# Design review: a nanobody against a phage head closure protein

The target was a phage head closure protein from Lachnospiraceae.

Target sequence: MDYEGALIWEETGKDADGFPQTIQHKTPAYLSETAIKRAEAYEAMRTGVELTAVFRVRLEDWEETRHINNGKPAYAEKVIIDGAEYDIVRVYKPDKSMVELTCS

Starting nanobody, numbered sequentially along the chain: EVQLLESGGGLVQPGGSLRLSCAASGRTFSAFRMAWFRQAPGKERELVSEILLSGRTNYADSVKGRFTISRDNSKNTLYLQMNSLKPEDTAVYYCNAERVPSRDLPSYWGQGTLVTVSS

Predicted structure:
């Protein structure tokens, strides 16, 4: 099933008076949901993480979220679909065109 | 296989400018994310700037507004224009290429070029 959603990362900036504010970076993307594999679910439970969804997204959309954080590459941290927020806990690139996002 | 060779480093006073070059041989740049990293003595290597496949550029906060990354695909060359240099920019600068999209392919590194910013 395909959804119109977005890939999100956030950083701390400052307003005109120097106070902290959150700056949200949002990349629109189509996301297709796929099944959570039993082995993944068991491994996540061992570490105290409950998986709720796995989404697939185009590599181009994923790469558009790439940025530099503290001298290291970083990407989107959340998926949003219809107001529902998911934390990305694992990223897997199964082929040259897609990225698989395991979410909690 | 890609071989990367940096040049253009040197000694410069604070406030000065340098332009780094990275010549690639073996393959063309077209499928690579290209980047500049730097490593100061006793510190971890850090990503300074990159050009994504889309052409979009990213910069570390410490260099935004002062450094400009660019590439010339016809010459297989990556550049880093460094302006308003500060002593904290002193480091060995490395050119990096990573093929995208790809799974488990190695990234490629140059040998580095030293930049020293000192009065």
């Amino acid at each position: 099933m395909d959804y119109e959603g977005a890939l999100i990362w956030e950083e701390t900036g400052k307003d005109a008076d120097g106070f902290p504010q959150t700056i949200q970076h949002k990349t629109p993307a189509y996301l297709s949901e796929t099944a959570i594999k039993r082995a993944e679910a068991y491994e996540a439970m061992r570490t105290g993480v409950e998986l709720t969804a796995v989404f697939r997204v185009r590599l181009e959309d994923w790469e558009e979220t790439r940025h530099i954080n503290n001298g290291k590459p970083a990407y989107a941290e959340k998926v949003i679909i219809d107001g529902a927020e998911y934390d990305i806990v694992r990223v897997y690139k199964p082929d040259k065109s897609m990225v698989e996002l395991t979410c909690s | 296989e890609v071989q990367l060779l940096e040049s253009g480093g040197g000694l410069v006073q604070p406030g000065g400018s340098l332009r780094l070059s990275c010549a690639a041989s073996g393959r063309t740049f077209s499928a690579f994310r290209m980047a500049w990293f730097r490593q100061a003595p006793g510190k971890e290597r850090e990503l300074v700037s990159e050009i994504l496949l889309s052409g979009r550029t990213n910069y570390a906060d410490s260099v935004k507004g002062r450094f400009t990354i660019s590439r010339d695909n016809s010459k297989n060359t990556l550049y880093l224009q460094m302006n308003s240099l500060k002593p904290e920019d002193t480091a060995v600068y490395y050119c990096n290429a990573e093929r995208v999209p790809s799974r488990d392919l190695p990234s490629y590194w140059g040998q580095g070029t030293l930049v020293t910013v000192s009065s």

All structures were predicted, and each outcome came from comparing computed interfaces rather than from measurement.

## 1. p.Arg33Tyr and p.Arg103Met

The sequence containing p.Arg33Tyr and p.Arg103Met was predicted to bind about as tightly as the starting design, which remained the current lead. In CDR1, Arg33 had formed a salt bridge with target Glu63 while lying against the like-charged target Arg66; Tyr33 simply rested against Glu63. In CDR3, position 103 left target Lys93 and Pro94 for Leu59 and Lys96, taking over from binder Pro101. Gains and losses may have cancelled.

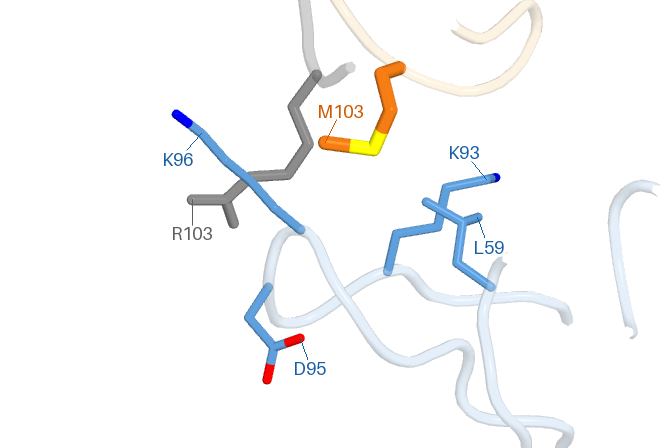
p.Arg103Met near target Leu59 and Lys96, with the old binder overlaid on the new pose (old side chain gray, new orange, target blue). In every panel, a dashed line is a polar contact in that particular model; the discussion ignores those that don't recur across predictions.

## 2. p.Asn58Met

In the prediction, p.Asn58Met rendered the binder less potent at binding. Asn58 in CDR2 had hydrogen-bonded to the backbone of target Arg66 and leaned on target Ile68. The mutant could not be placed reliably, perhaps because methionine offers hydrophobic contact but cannot replace that bond.

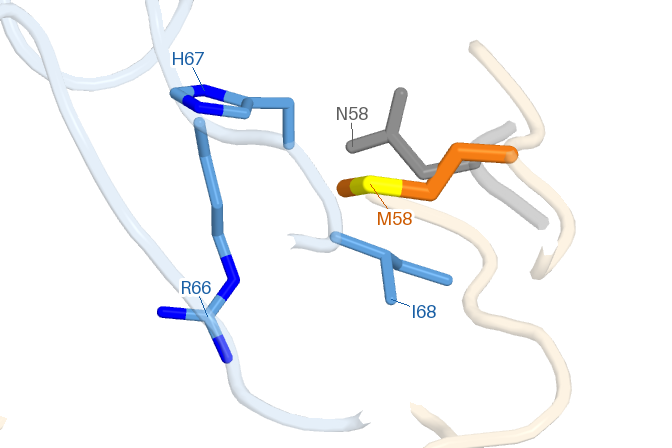
p.Asn58Met beside target Arg66, His67 and Ile68.

## 3. p.Ser54Ile and p.Arg56Gln

With p.Ser54Ile and p.Arg56Gln in CDR2, the binder was expected to bind far worse. Ser54 had only grazed target Glu64, whereas Arg56 had made a salt bridge to it and hydrogen bonds to the target backbone at Glu64 and Arg66. No dependable pose emerged; lost charge, added bulk or both could have been responsible.

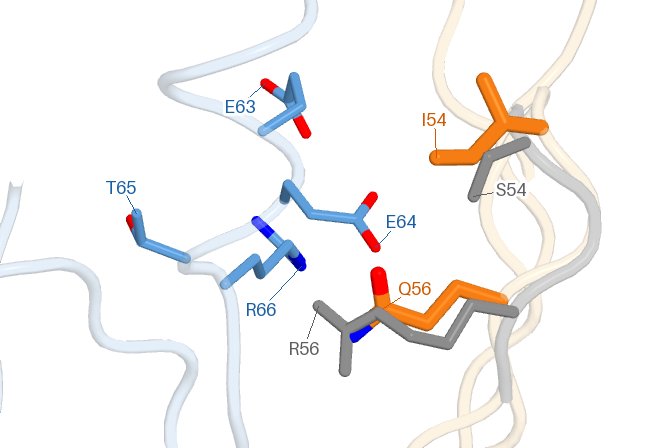
p.Ser54Ile and p.Arg56Gln overlaid on the earlier pose, near target Glu64 and Arg66.

## 4. p.Leu52Glu and p.Asn58Tyr

The mutant with p.Leu52Glu and p.Asn58Tyr, both in CDR2, was modelled as likely to bind far less tightly than the current lead. Its placement was uncertain. Leu52 had brushed target Glu63 and Arg66, so glutamate there may have been repelled by Glu63, while tyrosine probably disrupted Asn58's bond to the target backbone.

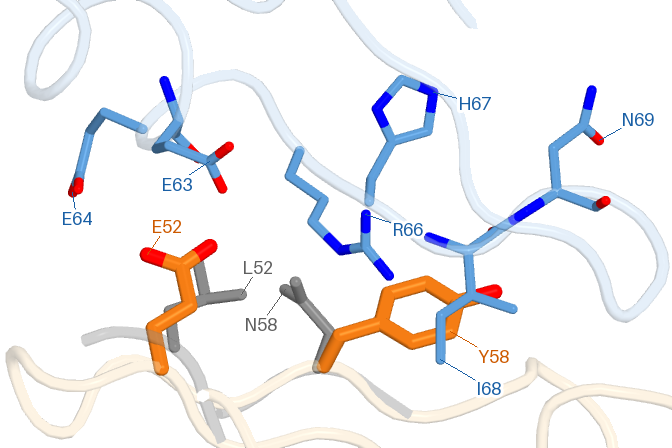
p.Leu52Glu and p.Asn58Tyr overlaid on the earlier pose, near target Glu63, Arg66 and Ile68.

## 5. p.Ser54Tyr

With p.Ser54Tyr, predicted recognition of the target deteriorated sharply. Although Ser54 had made only glancing contact with target Glu64, replacing it left no convincing pose. This suggested that the position had little room for an aromatic ring.

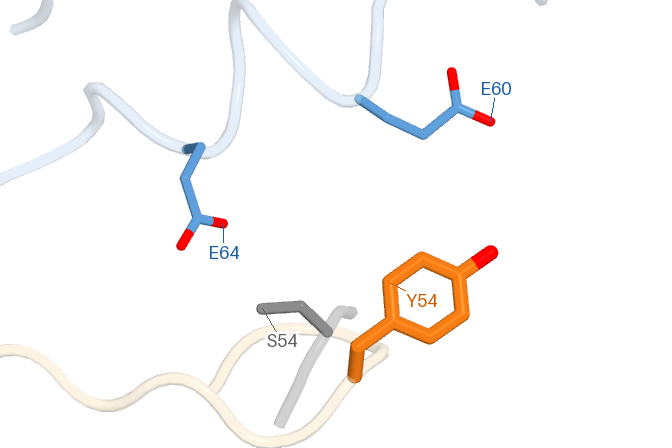
p.Ser54Tyr overlaid on the earlier pose, near target Glu60 and Glu64.

## 6. p.Asn58Phe and p.Arg103Asn

The sequence containing p.Asn58Phe and p.Arg103Asn was computed to bind far more loosely, with no reliable placement. Both original residues had hydrogen-bonded to target backbone, Asn58 at Arg66 and Arg103 at Pro94. Phenylalanine's side chain cannot form such a bond, making it a plausible but unisolated cause.

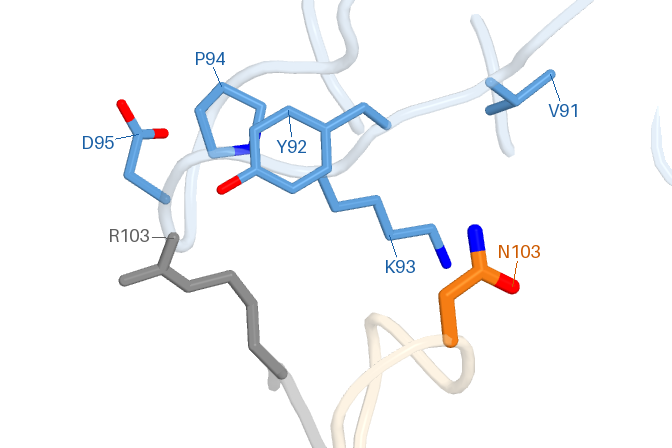
p.Arg103Asn overlaid on the earlier pose, near target Lys93, Pro94 and Asp95.

## 7. p.Arg33Ile and p.Arg56Tyr

Together, p.Arg33Ile and p.Arg56Tyr rendered the modelled binder much less potent at binding. They removed the positive charges paired with target Glu63 and Glu64, respectively. Leaving these neighbouring acids without partners may explain why the pose was unresolved.

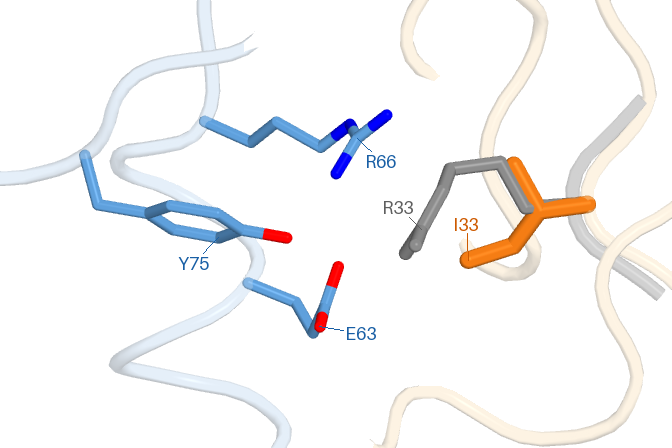
p.Arg33Ile overlaid on the earlier pose, near target Glu63, Arg66 and Tyr75.

## 8. p.Arg56Ser

When p.Arg56Ser was made alone, the binder was predicted to bind far worse and had no trustworthy pose. Serine is uncharged and was probably too short to reach the backbone of target Glu64 and Arg66 as arginine had.

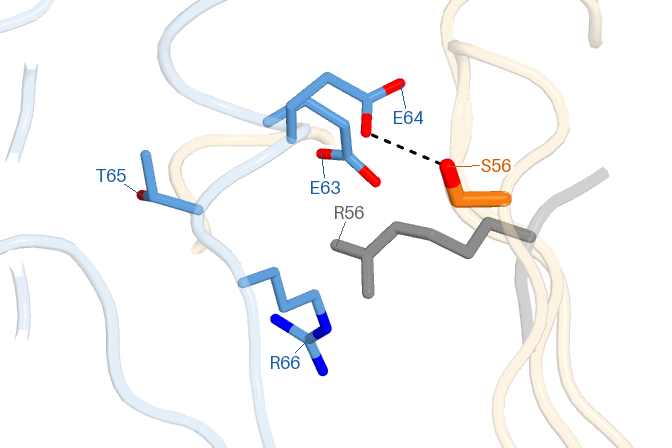
p.Arg56Ser beside target Glu64, Thr65 and Arg66.

## 9. p.Arg33His and p.Glu50Lys

The mutant with p.Arg33His and p.Glu50Lys was expected to bind much less tightly than the current lead. Glu50 in CDR2 had formed a salt bridge with target Arg66 and touched target Ile68. No pose was clear, but lysine presumably repelled Arg66, and mostly neutral histidine would pair poorly with target Glu63.

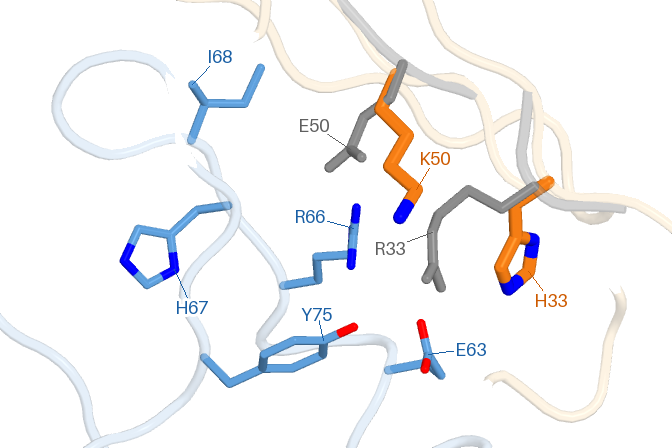
p.Arg33His and p.Glu50Lys overlaid on the earlier pose, near target Glu63, Arg66 and Ile68.

## 10. p.Ser107Gly

With p.Ser107Gly, predicted recognition improved, and this mutant became the current lead. Neither residue at this CDR3 position contacted the target consistently, but binder Val100 gained contact with target Leu59. Glycine's backbone freedom may have let the loop settle closer.

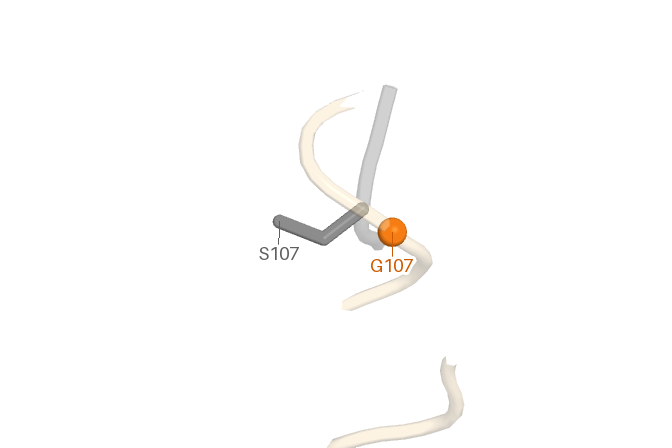
p.Ser107Gly, with no target residue near enough to draw.

## 11. p.Arg33Gln and p.Pro101Asp

The sequence containing p.Arg33Gln and p.Pro101Asp was predicted to bind far more loosely than the current lead, in a different pose. Position 33 exchanged its salt bridge with target Glu63 for a hydrogen bond to target Tyr75. Pro101 had nestled against target Leu59 and Lys96, whereas Asp101 merely skimmed target Val91. Both replacements made the binder less positive, which probably suited the acidic target helix poorly.

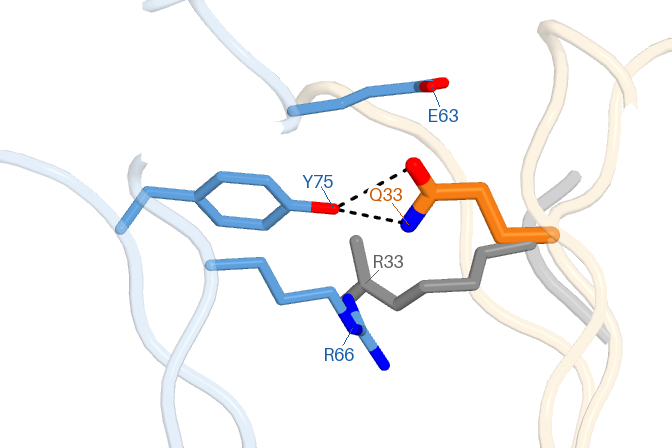
p.Arg33Gln near target Glu63, Arg66 and Tyr75, with the old binder overlaid on the new pose.

## 12. p.Glu50Trp and p.Val100Tyr

As computed, p.Glu50Trp and p.Val100Tyr rendered the binder far less potent at binding, with no settled pose. Tryptophan removed the charge facing target Arg66, and tyrosine replaced a compact CDR3 residue lying against target Leu59 and Glu63. Either ring may have crowded the interface.

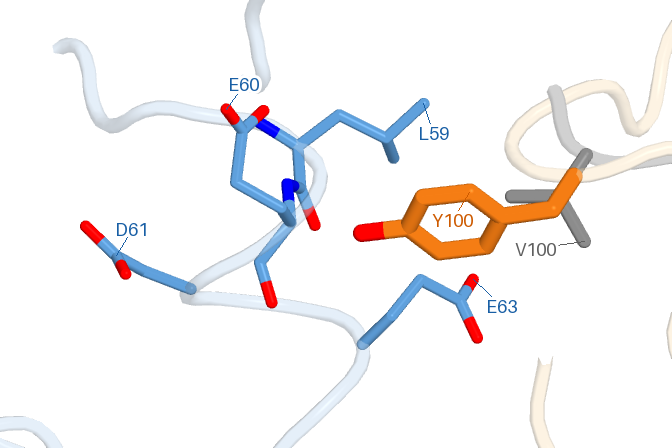
p.Val100Tyr overlaid on the earlier pose, near target Leu59, Glu60 and Glu63.

## 13. p.Leu52Glu and p.Tyr59Ile

Once p.Leu52Glu and p.Tyr59Ile were made in CDR2, the binder was expected to bind far worse. In the current lead, Leu52 lay against target Arg66, and Tyr59 scarcely reached target Ile68. The mutant's placement was unreliable. As in mutant 4, Glu52 may have sat too near the target's acids, though it was never tested alone.

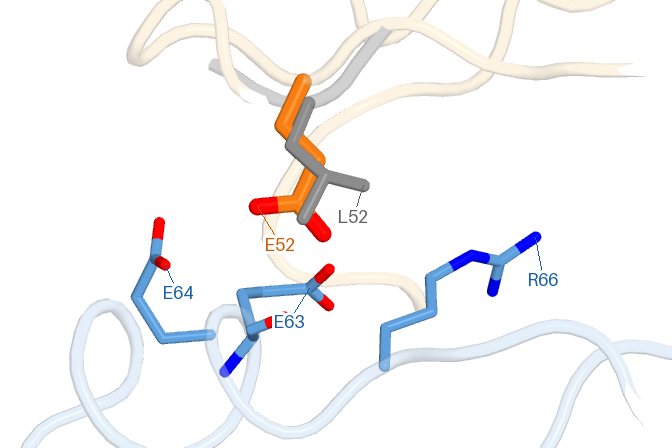
p.Leu52Glu overlaid on the earlier pose, near target Glu63, Glu64 and Arg66.

## 14. p.Arg56Lys and p.Arg99Pro

The mutant with p.Arg56Lys and p.Arg99Pro was modelled as likely to bind more tightly than the current lead, and both replacements were carried forward. Lys56 kept the hydrogen bonds to the backbone of target Glu64 and Arg66 but lost the salt bridge. Position 99 in CDR3 had no persistent target contact before or after. The contacts did not explain the gain, although proline may have stiffened the loop usefully.

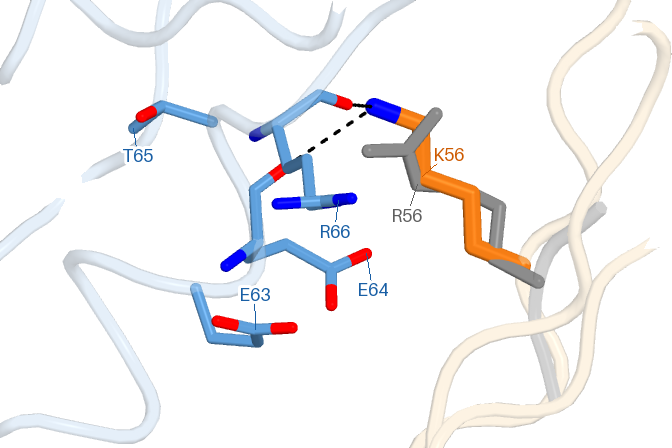
p.Arg56Lys beside target Glu64, Thr65 and Arg66.

## 15. p.Arg33Tyr and p.Val100Thr

With p.Arg33Tyr and p.Val100Thr, predicted recognition deteriorated greatly. Tyr33 reached target Glu63 through a hydrogen bond instead of a salt bridge, and Thr100 lost valine's contact with that residue. Binder Pro101 shifted from target Lys96 to Lys93, and binder Asp61 approached the like-charged target Glu11. Tyr33 had been tolerated in mutant 1, which cast suspicion on polar Thr100, but the backgrounds differed.

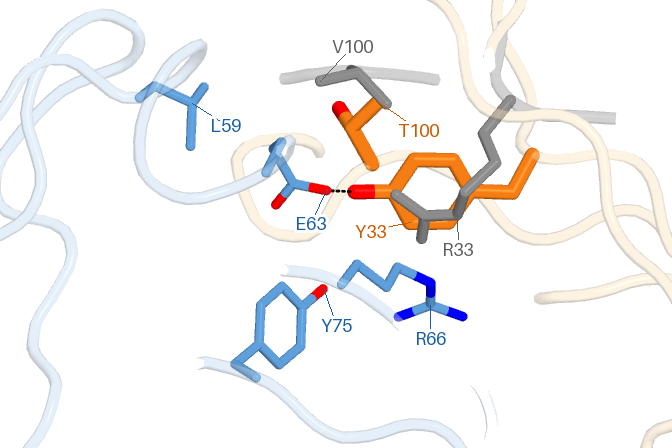
p.Arg33Tyr and p.Val100Thr beside target Leu59, Glu63 and Arg66.

## 16. p.Pro101Arg and p.Arg103Pro

The sequence containing p.Pro101Arg and p.Arg103Pro was predicted to bind more tightly and became the current lead. Position 101 traded contact with target Leu59 and Lys96 for a salt bridge with target Glu60, while position 103, by then resting on target Asp95, disengaged. Binder Arg33 gained packing against target Glu63, and binder Lys56 lost its bond to target Arg66. Moving CDR3's positive charge toward the acidic helix plausibly helped, though neither replacement was tested separately.

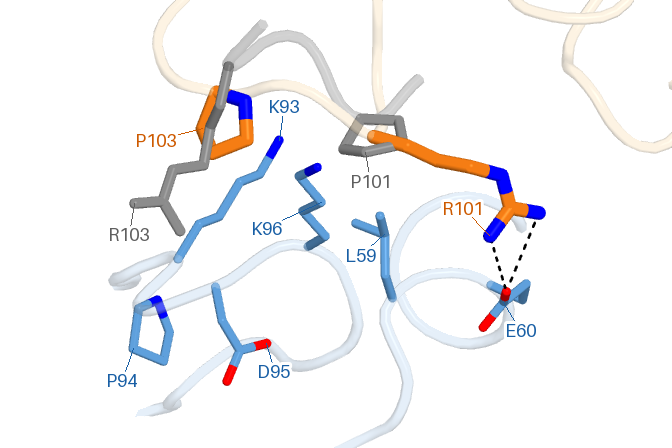
p.Pro101Arg and p.Arg103Pro beside target Leu59, Glu60, Asp95 and Lys96.

## The final design and what the target wants

Mutant 16 was the best overall, with predicted binding far better than at the start. It carried p.Arg56Lys, p.Arg99Pro, p.Pro101Arg, p.Arg103Pro and p.Ser107Gly, and its interface was modelled with confidence.

Final sequence: EVQLLESGGGLVQPGGSLRLSCAASGRTFSAFRMAWFRQAPGKERELVSEILLSGKTNYADSVKGRFTISRDNSKNTLYLQMNSLKPEDTAVYYCNAEPVRSPDLPGYWGQGTLVTVSS

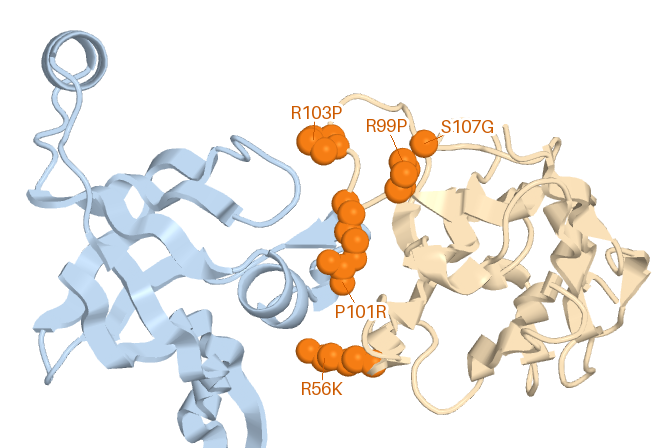
The final complex, with the target pale blue, the binder pale orange and the replaced side chains as orange spheres.

The predictions favored long, positive binder side chains along the target's acidic helix: Arg101 at Glu60, Arg33 at Glu63, and lysine or arginine at position 56 beside Glu64. Target Arg66 and Ile68 were matched by the binder's acidic Glu50 and hydrogen-bonding Asn58. Hydrophobic binder residues completed the surface, with Leu52 on target Arg66, Val100 on target Leu59 and Glu63, and framework Leu47, never varied, on target Ile68 and Pro73. Glycine at binder position 107 helped without steady contact of its own.

Single replacements in the binder argued against a bulky ring in place of small, polar Ser54, a short neutral residue at 56, and methionine at 58. Less directly, paired replacements disfavored acids at 52 or 101, lysine or tryptophan at 50, aromatics at 58, and larger or more polar residues at 100.